# A nanobody against an acidic face of ThiS

A surface crowded with carboxylates is a difficult thing to bind, because each acid that gives up its water needs a new polar partner. The site considered here, on the sulfur carrier protein ThiS from Halobiforma, was such a surface, made of loops rich in aspartate and glutamate around a short stretch of helix. Every structure and binding effect described here was predicted by computation, and none was measured.

Target: MQLECVFFGPFRDAVGEKTVHHEVEADRDADRVTVGTLLADLEATYPDLEGELLADDGTATAGDTVVTVDERNVTHLDGLETELDPSSVVRMIPSVYGG

Starting nanobody: QVQLQESGGGLVMTGGSLRLSCAVSGRTHAVYAMAWFRQAPGKEREFVSGMNWKVGETYSADSVKDRFTISRDKTKNTVYLQMNSLKPEDTAVYYCAAAPYFSEDRYSNERHYYYWGQGTQVTVSS

This is the structural model for those sequences.
Amino acid sequence: MQLECVFFGPFRDAVGEKTVHHEVEADRDADRVTVGTLLADLEATYPDLEGELLADDGTATAGDTVVTVDERNVTHLDGLETELDPSSVVRMIPSVYGG
Amino acid sequence: QVQLQESGGGLVMTGGSLRLSCAVSGRTHAVYAMAWFRQAPGKEREFVSGMNWKVGETYSADSVKDRFTISRDKTKNTVYLQMNSLKPEDTAVYYCAAAPYFSEDRYSNERHYYYWGQGTQVTVSS
């Protein structure tokens, strides 16, 4: 599944560009991609994002980072369990830059 | 890009013990949750025991919590299932599973887990 990912502030610097169409592959028995799946895969793909998107225990987004799906904060949706589809636009916003 | 390989299954007598291992390879830093599931013939796959891989908290199904212990060796990227006081009803194929984040609400749900091993057979005889 390819997802439109938009990065702000330090996250944009870490990735090297503002907008990336990122490929996320589910394993053979999983047919859903979630915010948690995407954030973990982004951390694994971009070394400068490691530890920056997911909390250290993996249960929530890191610190004061705001993640939105189609302009809705995931904290008002299902958090890391929020399901994604190919039309979804995901924005990663550090709180220092527009929290 | 995470691969899981189970080992340690086999035939054991009632009351015996086995230790299962699951070696994790590939993008291992992307793994946040690990679990063991099992499937007996003719039954649905069920949760056995799981772990928040990053912090080491563990949880087990009530039916096994007094007999089975999940553990890890971070230096070997390996998770273990110590099975004691085995019973014939523990006979099943045991699967190692991994997920790219930890879910406090769904850690026992097989649909949370994205990466799966091929399974190892455990047979408990009388």

Residues are numbered sequentially along each chain, with no antibody scheme. Each step mutated the working design, the best nanobody up to that point, and was compared with it.

## The end of CDR3 and the target's Arg32 loop

Step 1 changed the binder's Tyr114 to Phe and Tyr115 to Asn, and predicted affinity increased greatly. Tyr114 had hydrogen-bonded to the target's Thr37 and Arg32 backbone. Phe114 instead packed against Arg28, Ala30, Arg32 and Thr37 and made a backbone hydrogen bond with Asp29. Asn115 grazed that loop, where Tyr115 had made no lasting contact. Elsewhere, binder Pro100 gained packing on target Ala40, while CDR1 lost contacts with Glu43 and Ala44. Closer seating against the loop may explain the gain, though neither mutation can be credited alone. Both were carried forward.

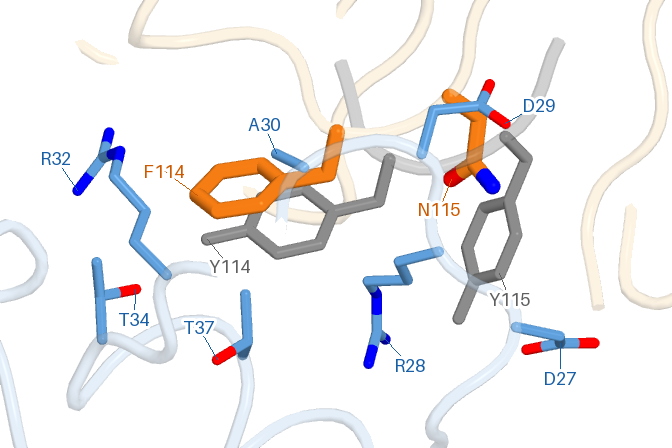
Tyr114 to Phe and Tyr115 to Asn near target Asp29, Arg32 and Thr37, with old side chains gray, new ones orange and target residues blue. Only one of the repeated predictions is pictured each time, with dashes for its possible hydrogen bonds; the discussion ignores those that don't recur across predictions.

In step 2, Phe114 to Ile, computed binding went down sharply. Isoleucine lost the ring's packing and only brushed target Asp27, and binder Arg111 lost its backbone hydrogen bond to target Arg32. Hydrophobicity alone was apparently insufficient, so Phe stayed.

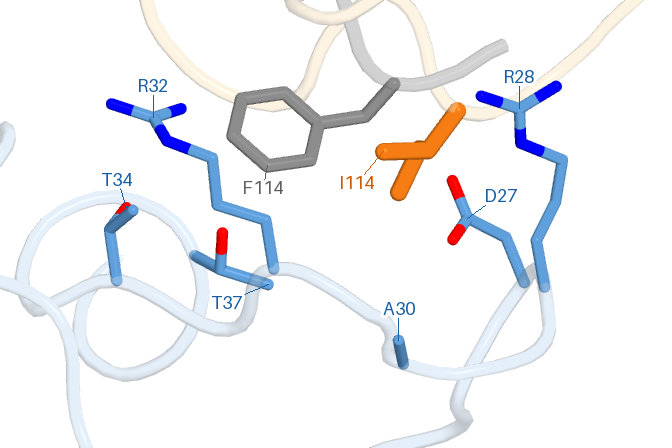
Phe114 to Ile, with target Asp27, Arg32 and Thr37.

Step 3, Tyr113 to Thr, was predicted to be very damaging and was dropped. No reliable binding orientation emerged. The tyrosine had only grazed target Ala30, so its contacts do not explain the loss; it may have supported the shape of CDR3.

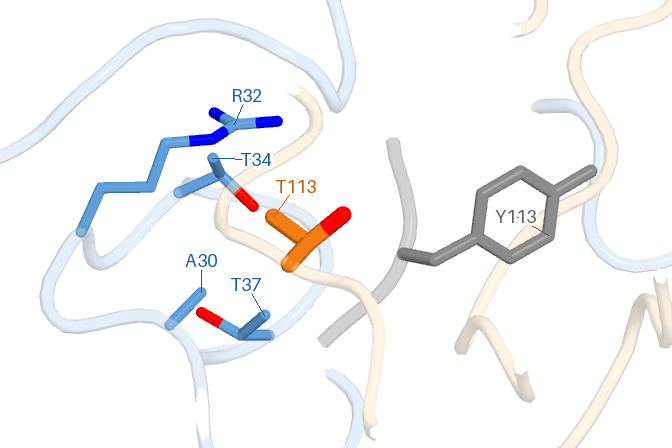
Tyr113 to Thr, overlaid on the earlier pose, near target Ala30 and Arg32.

With Arg111 to Asp in step 4, the modelled interface deteriorated severely, leaving no dependable pose. The arginine, although close to the like charge of target Arg32, had made a backbone hydrogen bond to it and a salt bridge with Glu83. Reversing the charge probably turned that bridge into repulsion. Arg111 was retained.

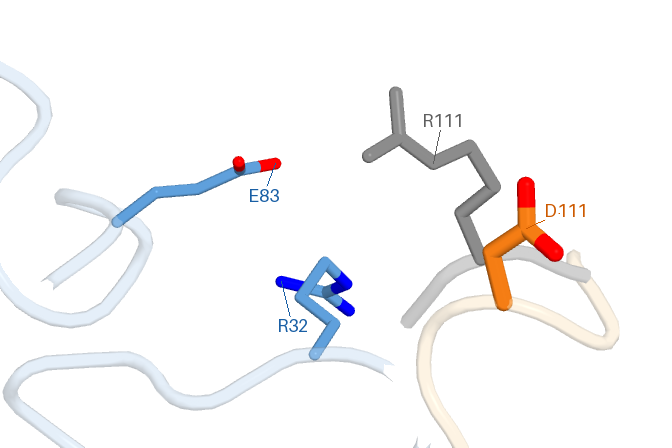
Arg111 to Asp, with target Arg32 and Glu83.

## CDR1 and CDR3 along the target's helix

Step 5 took the binder's His29 to Tyr, in CDR1, and predicted affinity increased. The histidine had no persistent contact by then, whereas tyrosine lightly touched target Ala40 and Ala44. Binder Phe114 shifted its packing from target Arg28 to Asp27, and both it and Trp116 lost backbone hydrogen bonds to Asp29. A larger ring may suit the alanines, but these mixed changes explain the gain poorly. Tyr29 joined the working design.

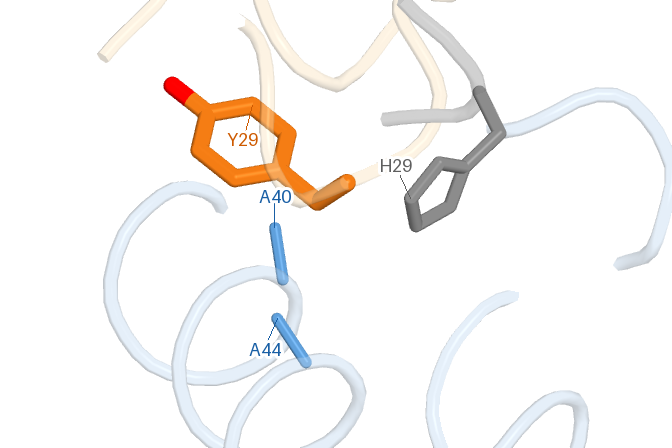
His29 to Tyr near target Ala40 and Ala44, with the old binder overlaid on the new pose.

Phe114 to Val, in step 6, sent computed binding far down and was rejected. The ring had lain against target Asp27, Arg32 and Thr37, and the variant could not be placed reliably. Like isoleucine, valine presumably lacked the flat area to span them.

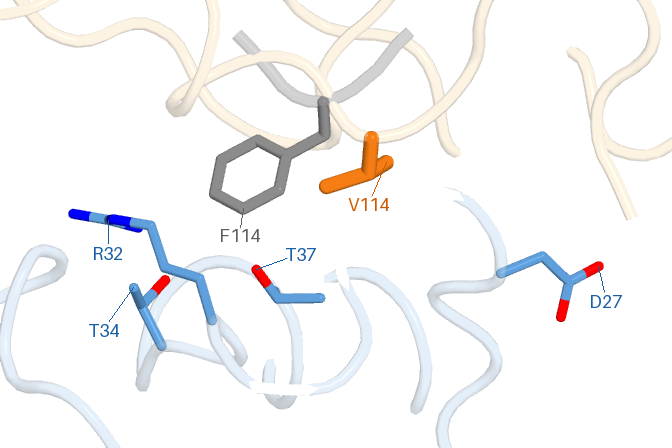
Phe114 to Val, with target Asp27, Arg32 and Thr37.

## Around the target's Glu81 and Asp57

Step 7 changed Arg106 to Gly in CDR3, and the modelled interface improved. The arginine had formed a salt bridge with target Asp78 and packed against Glu81. Glycine kept neither contact, but binder Trp116 regained its backbone hydrogen bond to target Asp29. An exposed salt bridge can be worth little, and glycine may have let the loop settle more comfortably. Gly106 was carried forward.

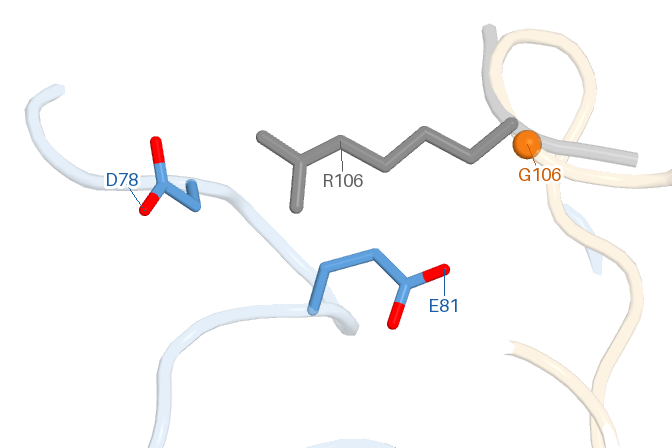
Arg106 to Gly, with target Asp78 and Glu81.

Step 8 combined Tyr32 to Glu in CDR1 with Asn52 to Leu in CDR2, and predicted affinity decreased steeply. Tyr32 had packed against target Asp57 and Gly58, and Asn52 had hydrogen-bonded to the Asp57 backbone. The variant, which had no trustworthy pose, was discarded. An acid facing an acidic loop, a lost hydrogen bond, or both could have been responsible.

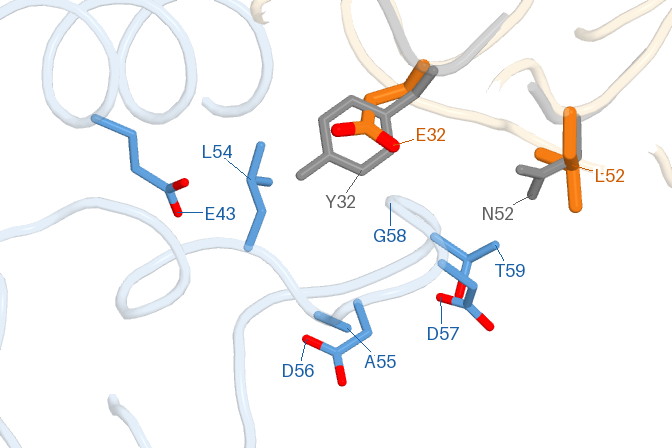
Tyr32 to Glu and Asn52 to Leu, overlaid on the earlier pose, near target Asp57 and Gly58.

In step 9, Tyr101 to Thr was predicted to be highly damaging. This CDR3 tyrosine had hydrogen-bonded to target Thr34 and Glu81 while packing against Gly36, Leu80 and Glu81. Threonine gave no convincing complex, probably because it offered a hydroxyl without the ring's reach or surface. Tyr101 remained.

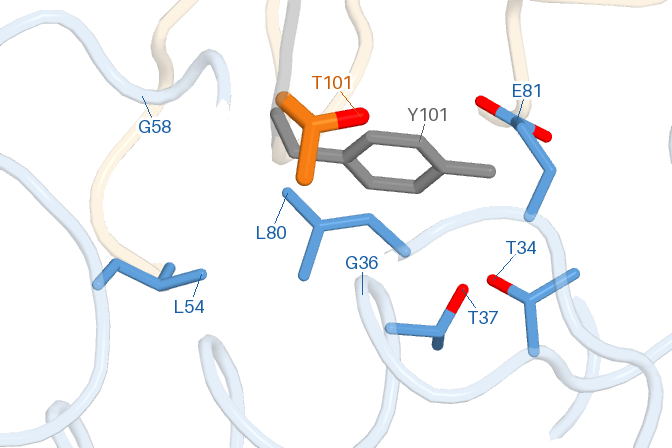
Tyr101 to Thr, with target Thr34, Gly36, Leu80 and Glu81.

Step 10, Tyr32 to Thr, was predicted to be tolerated, with essentially no change. Threonine only skimmed target Asp57 and Gly58, but binder Lys54 came to pack against Asp57, perhaps compensating. The ring thus seemed dispensable, although the working design kept it.

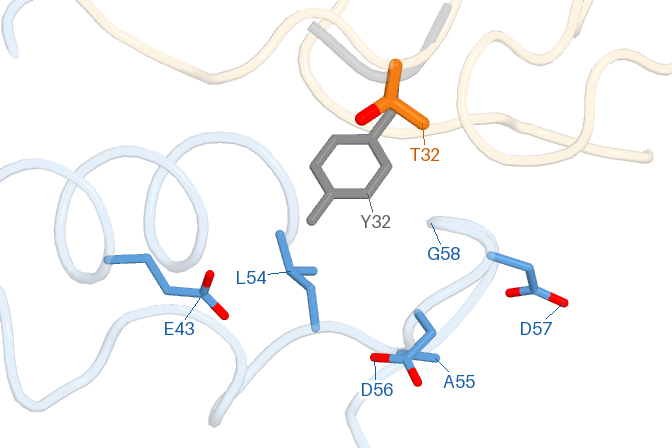
Tyr32 to Thr, with target Asp57 and Gly58.

## CDR3 beside the target's Thr37

Step 11 paired Asp105 to Ser with Phe114 to Tyr, and computed binding went down markedly. Neither residue at binder position 105 held a contact. Tyr114 hydrogen-bonded to target Thr37 and the Asp27 backbone and packed on Ala30 and Thr37, but lacked the phenylalanine's packing on Arg32. This echoed step 1 in reverse, though an indirect effect of Ser105 could not be excluded. Neither mutation was kept.

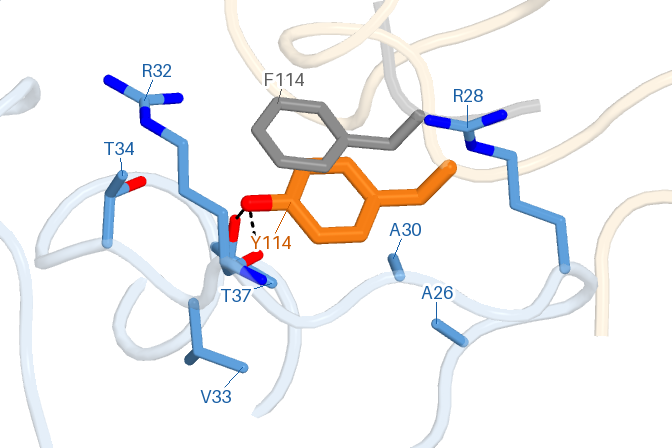
Phe114 to Tyr, with target Ala30, Arg32 and Thr37.

After Pro100 to Gln in step 12, the modelled interface deteriorated badly. Proline had rested on target Thr37 and Ala40, and glutamine yielded no reliable pose. A long polar side chain probably suited this small patch poorly and also left the CDR3 backbone less constrained. Pro100 stayed.

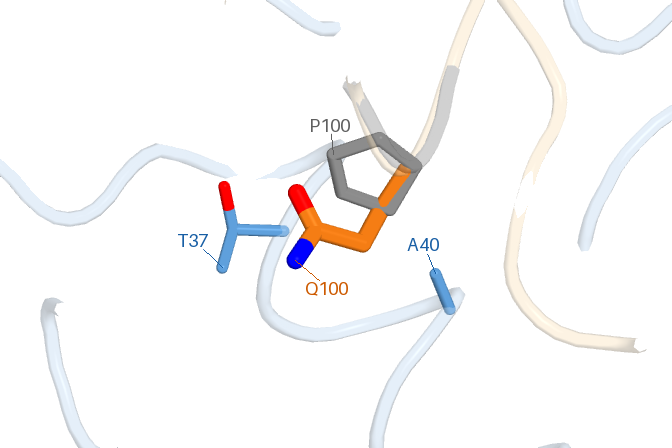
Pro100 to Gln, with target Thr37 and Ala40.

## Across the three binding loops

Step 13 changed the binder's Arg27 to Gly in CDR1, and predicted affinity decreased. Neither residue held a stable contact, so direct interactions do not account for this. The arginine, which was retained, may have contributed long-range attraction to the acidic target.

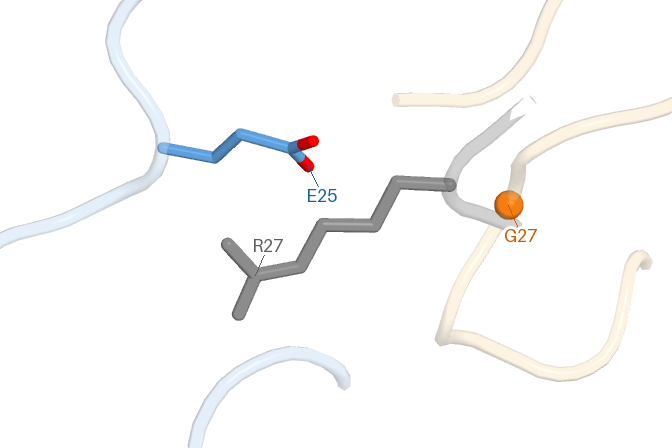
Arg27 to Gly, with target Glu25.

Ser103 to Gly, in step 14, was predicted to do major damage and was dropped. The CDR3 serine had hydrogen-bonded to target Glu81, and without it no dependable pose was found. Losing a partner for that carboxylate, or loosening the backbone, could explain this.

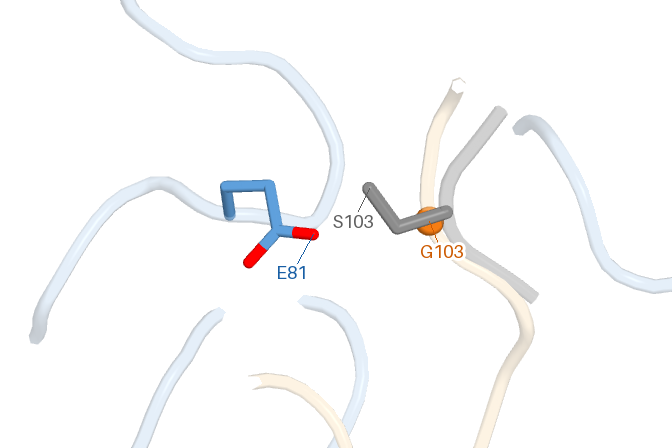
Ser103 to Gly, with target Glu81.

In step 15, Tyr101 to Ser, computed binding went down heavily. As with threonine, the binder could not be positioned reliably and the mutation was rejected. A short alcohol apparently could not replace a side chain that both covered target Gly36 and Leu80 and reached Thr34 and Glu81.

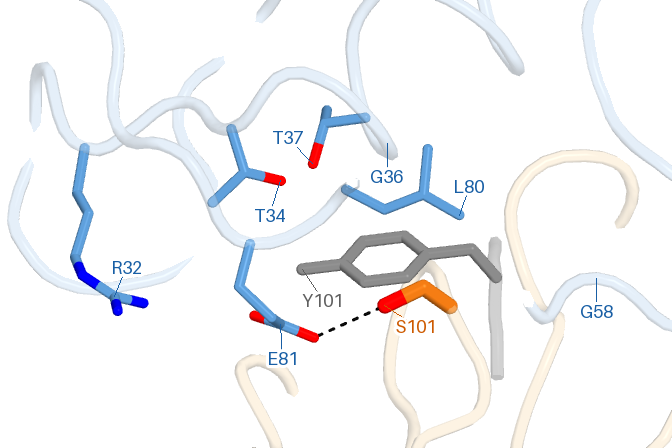
Tyr101 to Ser, with target Thr34, Gly36, Leu80 and Glu81.

Step 16, Phe114 to Asn, brought a large decrease in predicted affinity. Packing on target Arg32 and Thr37 vanished, and binder Pro100, His112 and Trp116 lost contacts with target Ala40, Glu81 and Asp29, respectively. A salt bridge gained between binder Arg27 and target Asp41 did not compensate. The ring, which seemed to seat much of CDR3, was kept.

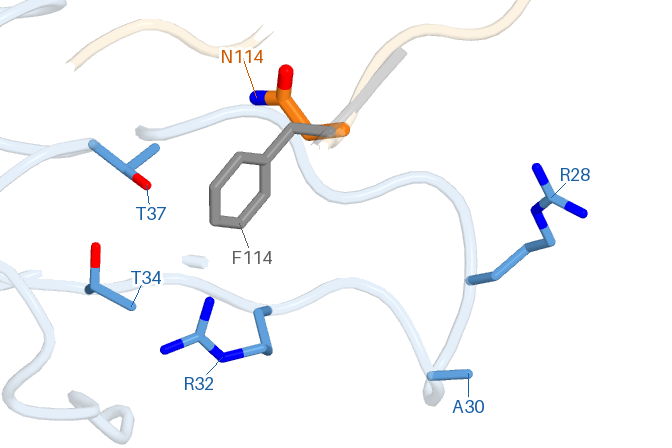
Phe114 to Asn, with target Arg32 and Thr37.

With the binder's Arg27 to Asn in step 17, the modelled interface deteriorated. Asparagine just touched target Ala44, where arginine had no lasting contact, and binder Trp116 lost its packing on target Asp29. As with glycine, removal of the positive charge was a plausible cause, and Arg27 remained.

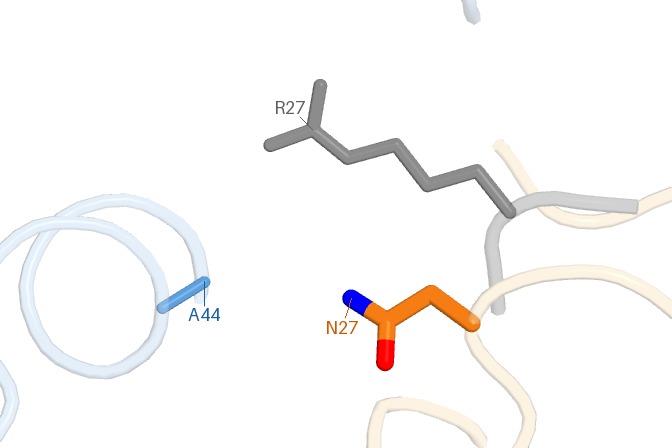
Arg27 to Asn near target Ala44, with the old binder overlaid on the new pose.

Step 18 joined Tyr32 to Ser with Asn52 to Asp, a pair predicted to be severely damaging and not kept. No credible pose replaced the former contacts with target Asp57 and Gly58. Since threonine had been tolerated at binder position 32, suspicion fell on Asp52, an acid that could not donate asparagine's hydrogen bond. Position 52, however, was never mutated alone.

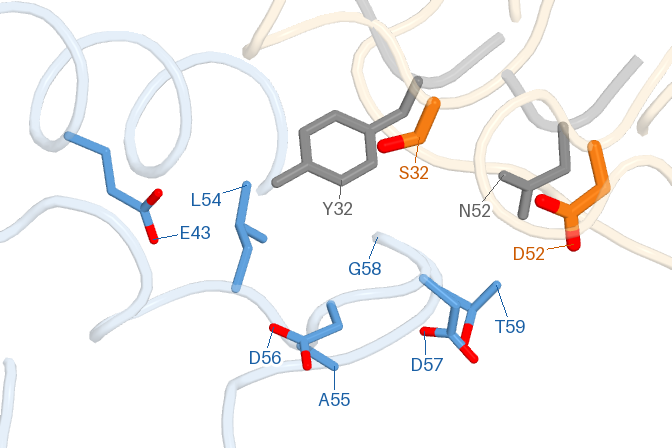
Tyr32 to Ser and Asn52 to Asp, with target Asp57 and Gly58.

## What this face of ThiS asks of a binder

The best design was the one reached in step 7, carrying His29 to Tyr, Arg106 to Gly, Tyr114 to Phe and Tyr115 to Asn. Its interface was modelled with confidence, and its predicted binding far exceeded that of the starting nanobody.

Final nanobody: QVQLQESGGGLVMTGGSLRLSCAVSGRTYAVYAMAWFRQAPGKEREFVSGMNWKVGETYSADSVKDRFTISRDKTKNTVYLQMNSLKPEDTAVYYCAAAPYFSEDGYSNERHYFNWGQGTQVTVSS

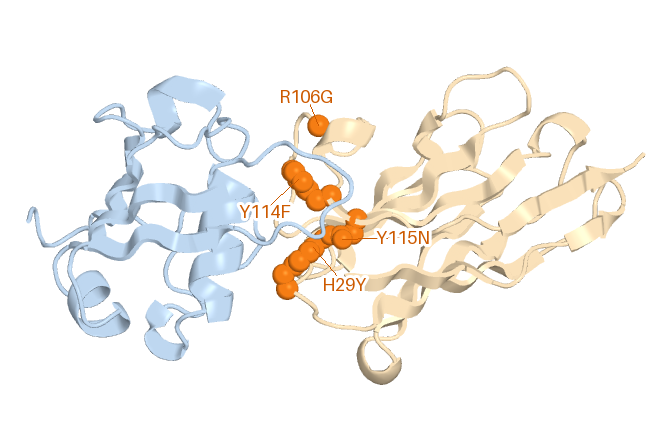
The final complex, with the target pale blue, the binder pale orange and side chains that differ from the start as orange spheres.

The predictions favor an interface carried by CDR3, with Phe114 lying across target Arg32 and Thr37, Tyr101 combining packing with hydrogen bonds to Thr34 and Glu81, and compact Pro100 against Thr37 and Ala40. They also favor specific partners for the target's acids: Ser103 for Glu81, Arg111 for Glu83 and, less certainly, Asn52 for the Asp57 backbone.

Toward the edges, the models prefer the binder's Arg27, Tyr29 and Tyr113 despite sparse contacts, accept Tyr or Thr at 32, and rate Gly above Arg at 106, so not every salt bridge appears worth keeping. They argue against replacing the CDR3 rings with smaller side chains, and against placing new acids opposite the target's carboxylates.